# Design review: a minibinder against flagellar FliJ

The target was the flagellar FliJ protein from Sporomusaceae.

Target sequence: MKPFRFRLEKLLEFRKTHKEQSQIAFLQATRQLRIEKDLSAELECNLSGNIALLHTQQQQSLSVEILKSFRYYIDKISDDINKQNLLVIRAEEHRHECLCILAEAEKNHKVVEKYRERKLQQYQDDTMKEEQKLLDEIGLQIYIRDK

Starting binder sequence: MDERAKKLAEELMKDPEKTIERYVKEGKLNELIDLGAEYILYAEDNGELSEEELEKLEKIAEKAAKKQNKIPMNRVKKNPFFQRILRKREEASQ

Predicted structure:
């Protein structure tokens, strides 16, 4: 009885490997997007906190130099937020590209996987037919001999 | 499909690199690989190709699949965010 052989086994392996590599890239991109979003949220929190502190201090007759320092720092955080929002957008674009690549890699792997499953089923059916033929032939030989 | 796939197999056997590059430029490399895979299995089932011809088409399909894999990952590797991630991983491993 011959073992099962799938002619496109190496093609299947290449597509499985590519799918796995695409999965890793997508997960890394997803983690990086989360990191960038968390940093954006931290900057927003810092901005809100410093605006609230400035409003409280304005009621206390601060020096011009202290107020200038607050305004400079708030403007700096606002600039950092703008830059961080751009990085979040770029991370989202990168994650989306990785997702598209993964989706195509999964589709491509599944197509060849289905070919293998179909060939395996055909092999199993053919093997059962050959085994039944052999059993029928053996039974006939036993019957003829014992008659 | 058999006629289209048969013509494709003949073209691939004649000059596989040129055929693969043409399908890459047209954005149809996946279609080439799928059609070729179907034909290889069909030809095997029906005894239409020798074992040598089937092995040749297998190697061509493997070459095309390797090229297909490189094209998307090259775009991902060129992304500045991905390069930043790689630098951070190298620094962490020191």
């Amino acid at each position: 009885m011959k073992p099962f052989r799938f002619r496109l086994e190496k093609l299947l392996e290449f597509r499985k490997t590519h799918k796995e590599q695409s999965q890793i890239a997508f997960l890394q991109a997803t983690r990086q997007l989360r990191i960038e979003k968390d940093l954006s949220a931290e900057l927003e929190c810092n901005l809100s906190g410093n605006i609230a502190l400035l409003h409280t201090q304005q009621q206390q007759s601060l020096s011009v130099e202290i107020l200038k320092s607050f305004r400079y720092y708030i403007d700096k955080i606002s600039d950092d937020i703008n830059k961080q929002n751009l990085l979040v957008i770029r991370a989202e674009e990168h994650r989306h590209e990785c997702l598209c690549i993964l989706a195509e890699a999964e589709k491509n792997h599944k197509v060849v996987e289905k070919y293998r499953e179909r060939k395996l089923q055909q092999y199993q059916d053919d093997t059962m037919k050959e085994e039944q033929k052999l059993l029928d032939e053996i039974g006939l030989q036993i019957y003829i001999r014992d008659k | 499909m058999d006629e289209r796939a048969k013509k494709l197999a003949e073209e691939l056997m004649k000059d596989p690199e040129k055929t693969i590059e043409r399908y890459v430029k047209e954005g149809k490399l996946n279609e080439l690989i799928d059609l070729g895979a179907e034909y290889i299995l069909y030809a095997e089932d029906n005894g239409e190709l020798s074992e040598e011809e089937l092995e040749k088409l297998e190697k061509i399909a493997e070459k095309a699949a390797k090229k297909q894999n490189k094209i998307p990952m090259n775009r991902v590797k060129k992304n500045p965010f991905f390069q930043r991630i790689l630098r951070k991983r190298e620094e962490a491993s020191q």

Nothing was measured in the laboratory; all structures and effects on binding are a model's predictions.

## 1. E58Y

In helix 4 of the binder, E58 lay against target R7 and formed a salt bridge with it. The tyrosine design was inferior by the score, so the starting sequence remained the running best. Y58 touched target R7, L8 and K10 and hydrogen-bonded to the backbone of K10 and L11, while binder E62 lost contact with K10. Despite these added contacts, a bulky ring may have been a poor fit for this site.

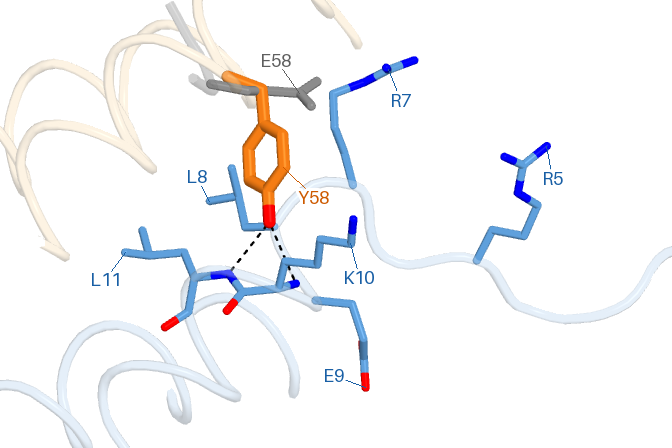
E58Y, with the old side chain in gray, the new one in orange and target residues, including R7, L8, K10 and L11, in blue. Each close-up shows one of several predicted models, with close polar atoms joined by dashes; only those that persist from model to model count as bonds in the text.

## 2. L54Y+F81I

Binder L54, in helix 4, rested on target R7, and F81, in helix 5, sat among target Q32, E36, L87, R90 and A91. Together the substitutions were predicted to improve binding, and both were carried forward. Y54 stayed on R7, while I81 exchanged L87 for target H94. Elsewhere, binder A37 and L41 gained contacts with target L8 and K119, respectively, although binder D34 lost its salt bridge to target R15. An aromatic ring beside arginine or a more compact hydrophobic group at 81 could have helped, but the design did not separate them.

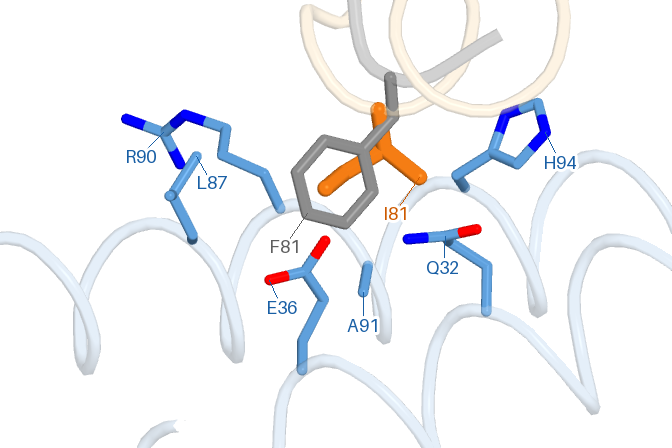
F81I among target Q32, E36, L87, R90, A91 and H94.

## 3. P72V

P72, within binder helix 4, touched target I101. Valine proved superior by the score and joined the running best. V72 kept I101 and also reached target H18, while binder N30 gained a hydrogen bond to target R15 and binder N79 let go of target R90. Valine offers a branched nonpolar surface and the backbone NH that proline lacks, so better packing and a more regular helix were both plausible reasons.

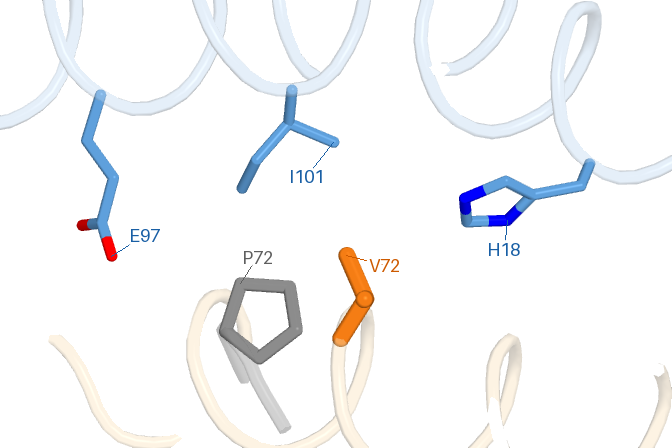
P72V beside target H18, E97 and I101.

## 4. Y54V+K88R

Binder Y54 leaned on target R7, whereas K88, in helix 5, only grazed target I35. Predicted binding was essentially unchanged, and neither substitution was kept. V54 still met R7. R88 lay against target R31 and I35 and hydrogen-bonded to Q32, but it also placed a positive charge near R31. That repulsion, or the smaller side chain at 54, may have offset the new contacts.

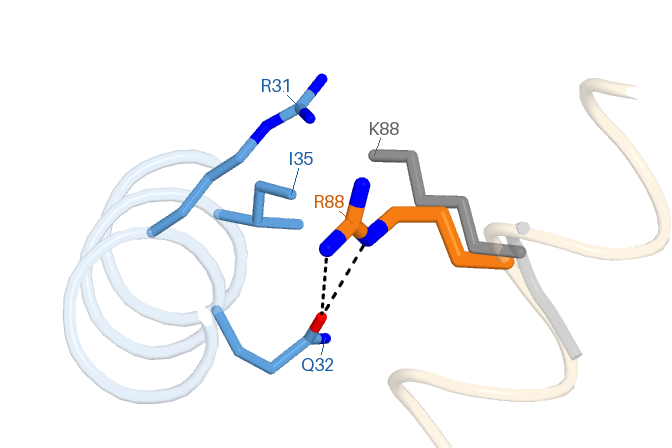
K88R with target R31, Q32 and I35.

## 5. E58Y

In the running best, binder E58 still lay along target R7 and paired with its charge. On this background too, tyrosine was predicted to impair binding, and it was dropped. Y58 contacted R7 with a hydrogen bond in place of the salt bridge, and binder I40 came away from R7. As in design 1, binder E62 lost target K10, which suggested that the ring disturbed its neighbors.

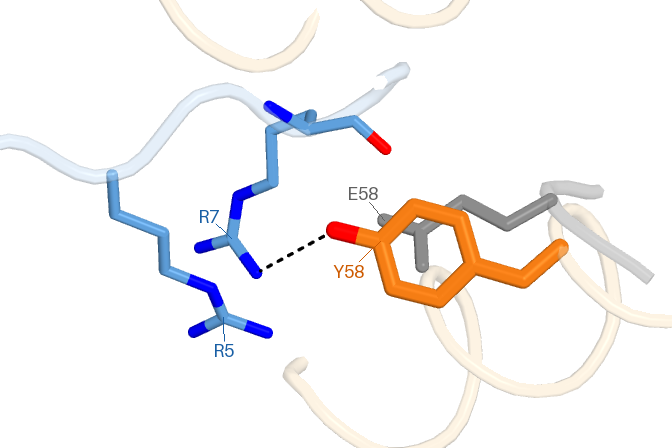
E58Y next to target R5 and R7.

## 6. L41N+E44Y

Both positions belonged to binder helix 3. L41 nestled against target L8, Y115 and K119, and E44 formed salt bridges with target R7 and K119. By the score this design was far inferior, and the running best stood. N41 retained only Y115, and Y44 touched R7 with no charge to pair. Binder A37 and I40 also lost their contacts with L8 and R7, respectively. Removing nonpolar packing and charge pairing together probably loosened this helix on the target, though each substitution's share was unknown.

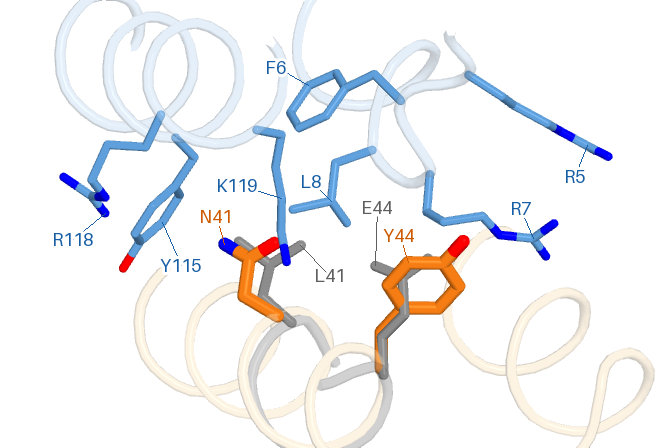
L41N+E44Y amid target residues including R7, L8, Y115 and K119.

## 7. A37S+E58R

The small binder residue A37, in helix 3, touched target L8, and binder E58 was paired with target R7. The model predicted a large impairment of binding, and the pair was discarded. The binder adopted a different pose, with S37 hydrogen-bonded to target R15 and R58 against the similarly charged target K10. A polar group at a nonpolar contact, a charge reversal beside basic residues, or both may have disfavored the earlier arrangement.

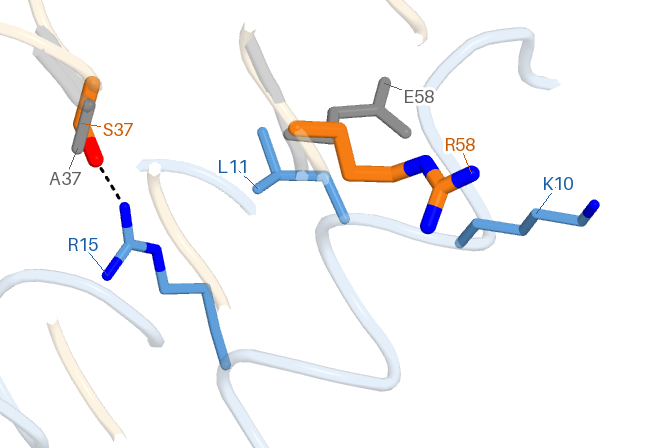
A37S+E58R near target K10, L11 and R15, with the old binder laid onto the new pose.

## 8. E62M+A65S

Along binder helix 4, E62 contacted target K10 and F14, while A65 only brushed target L11 and F14. The design came out level with the running best and was not adopted. M62 kept the same partners, and S65 settled against F14. Binder V76 gained target C98, but binder E58 lost its salt bridge to target R7 and binder Q68 its hydrogen bond to target R15. These changes either balanced out or mattered little.

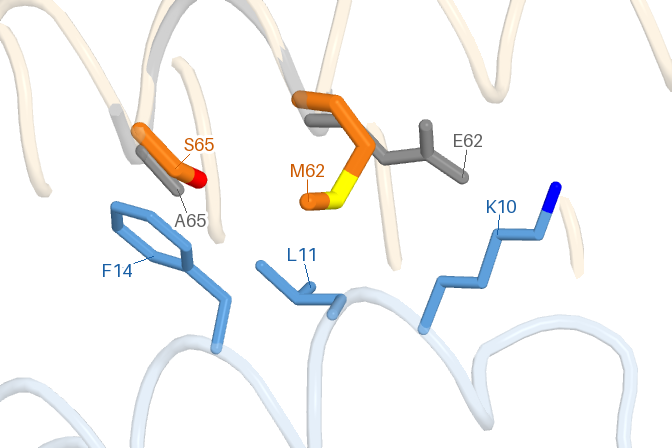
E62M+A65S alongside target K10, L11 and F14.

## 9. Y54E

The ring of binder Y54 lay on target R7. Glutamate made no appreciable difference to predicted binding, so tyrosine stayed. E54 kept the contact and added a salt bridge to R7, while binder A37 and Q68 lost target L8 and R15, respectively. With binder E44, E51 and E58 already around R7, another acid may have had little to add.

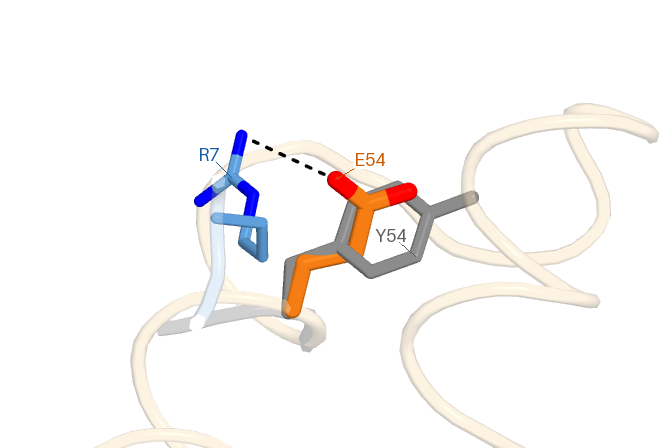
Y54E against target R7.

## 10. E58K+F82Y

Binder E58 formed a salt bridge with target R7, and F82, in helix 5, made only glancing contact with target Q28 and H94. The result was neither superior nor inferior by the score, and the running best was retained. K58 gave up R7 and sat near the positive charge of target R5, while Y82 remained peripheral. The contacts did not explain why this reversal was tolerated, but it cautioned against blaming design 7 on charge alone.

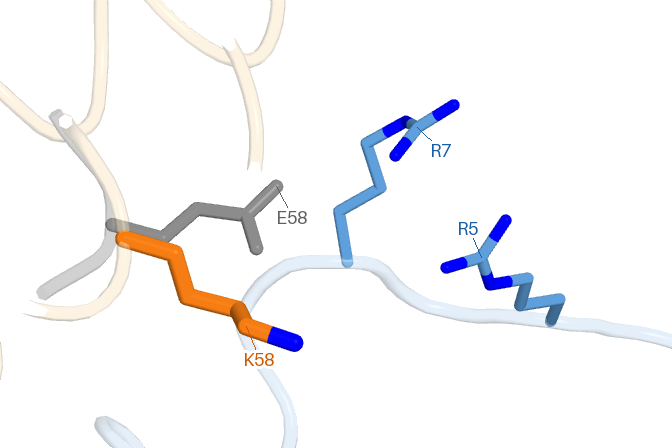
E58K near target R5 and R7.

## 11. K66R

K66, in binder helix 4, rested against target F14. Predicted binding held steady with arginine, and lysine was kept. R66 made the same contact and nothing else shifted, presumably because either side chain could lay its aliphatic stem against the ring.

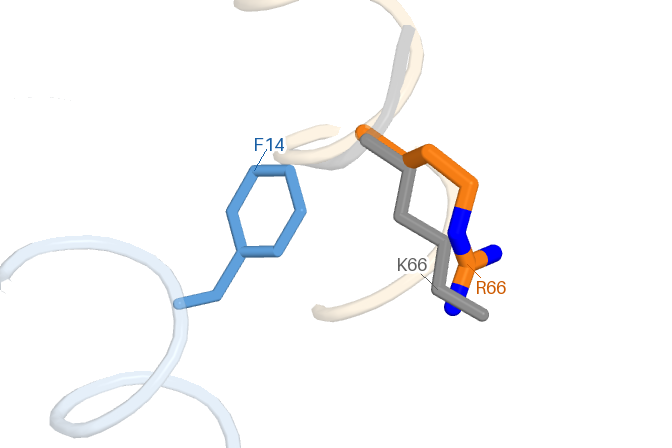
K66R beside target F14.

## 12. Q68F+K88S

Binder Q68, in helix 4, hydrogen-bonded to target R15, and binder K88 scarcely reached target I35. This design was superior by the score and became the running best. F68 merely skimmed target R15, H18, E104 and N108, while S88 hydrogen-bonded to target Q32. Elsewhere, binder E58 gained a salt bridge to target R5, binder N69 a hydrogen bond to the backbone of target F14, and binder M73 a contact with target Q21, though binder I81 left Q32. The benefit may have come from helix 4 settling differently or from the serine's bond; neither substitution was tested alone.

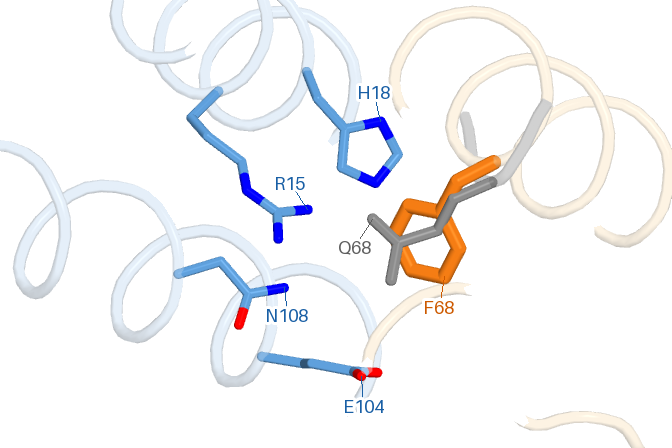
Q68F with target R15, H18, E104 and N108.

## 13. E51D

E51, early in binder helix 4, formed salt bridges with target R5 and R7. Shortening it left predicted binding about the same, and the substitution was not carried forward. D51 paired only with R7. The link to R5 appeared dispensable, perhaps because binder E58 now engaged that arginine too.

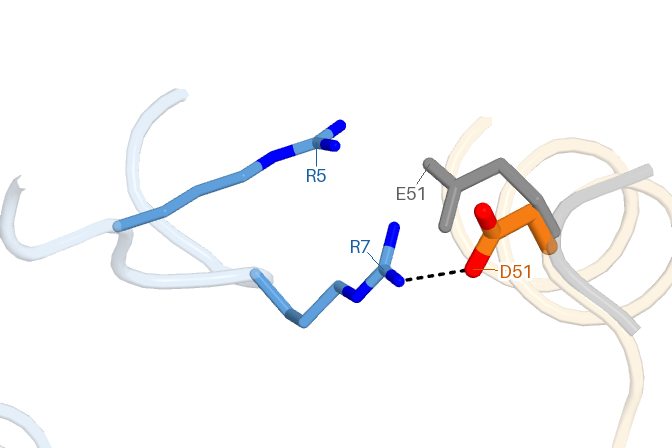
E51D next to target R5 and R7.

## 14. E44K+S88I

Binder E44 linked the charges of target R7 and K119, and binder S88 hydrogen-bonded to target Q32. These substitutions were predicted to impair binding severely and were rejected. The model could not place the binder reliably, so no new contacts could be read. Lysine between positive residues was a plausible cause, consistent with design 6, which also removed E44. However, isoleucine could not make the serine's hydrogen bond and may have contributed.

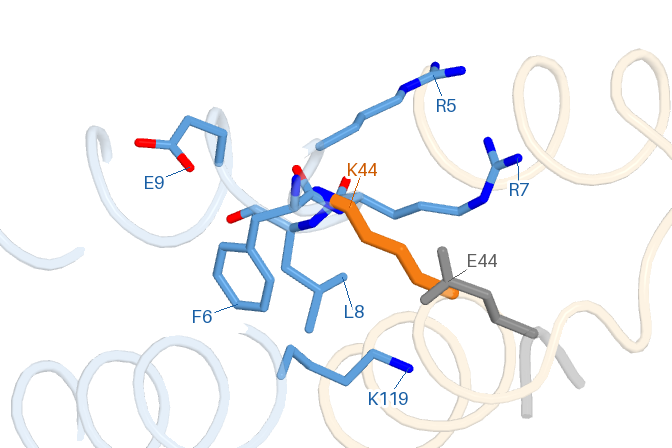
E44K near target R5, R7, L8 and K119, with the variant laid onto the earlier design's pose.

## 15. E58S+R75H

In binder helix 4, E58 formed salt bridges with target R5 and R7, and R75 did so with target E97. The score rated this design about equal to the running best, which stayed in place. S58 hardly reached R7, H75 hydrogen-bonded to E97, and binder V76 lost target C98. The salt bridges seemed replaceable, possibly because other acids still served the arginines and histidine preserved a polar link.

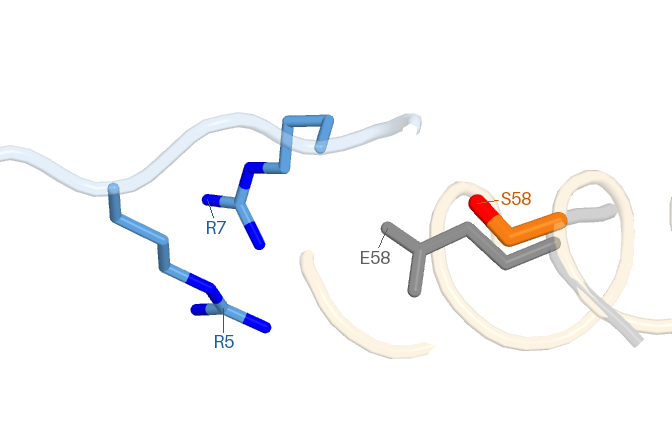
E58S with target R5 and R7.

## The overall best and what the target favors

The best design carried L54Y+Q68F+P72V+F81I+K88S. It was far superior to the start by the score, and its interface was predicted with confidence.

Final binder sequence: MDERAKKLAEELMKDPEKTIERYVKEGKLNELIDLGAEYILYAEDNGELSEEEYEKLEKIAEKAAKKFNKIVMNRVKKNPIFQRILRSREEASQ

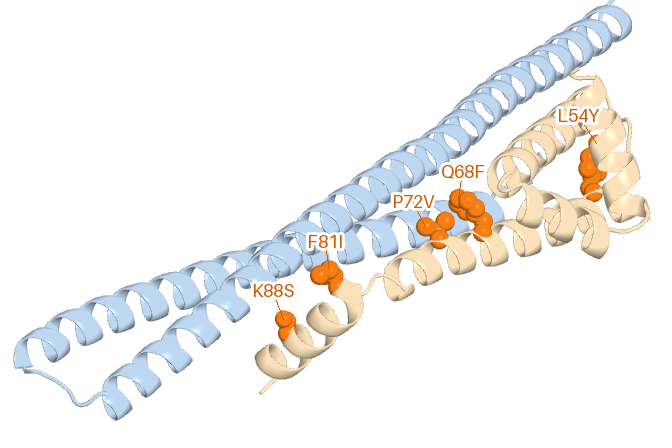
The whole final complex, with the target in pale blue, the binder in pale orange and side chains that differ from the start as orange spheres.

The predictions favored acidic binder residues facing target R5, R7 and K119, next to nonpolar ones covering target L8 and Y115. Binder E44, L41 and A37 looked most worth preserving, although each was changed only within a paired substitution. Position 51 accepted a shorter acid, position 54 tolerated varied side chains, and positions 62, 65 and 66 tolerated substitutions that kept contact with target F14.

Farther along the binder, the predictions preferred valine to proline at 72, against target H18 and I101, the only gain traced to a single substitution. They also favored a compact hydrophobic I81 near target A91 and H94, introduced with Y54, and a small polar S88 at target Q32, introduced with F68.

The predictions argued against tyrosine at binder position 58, even though its negative charge appeared optional. Above all, they disfavored designs that put polar residues at 37 or 41 or removed the acid at 44.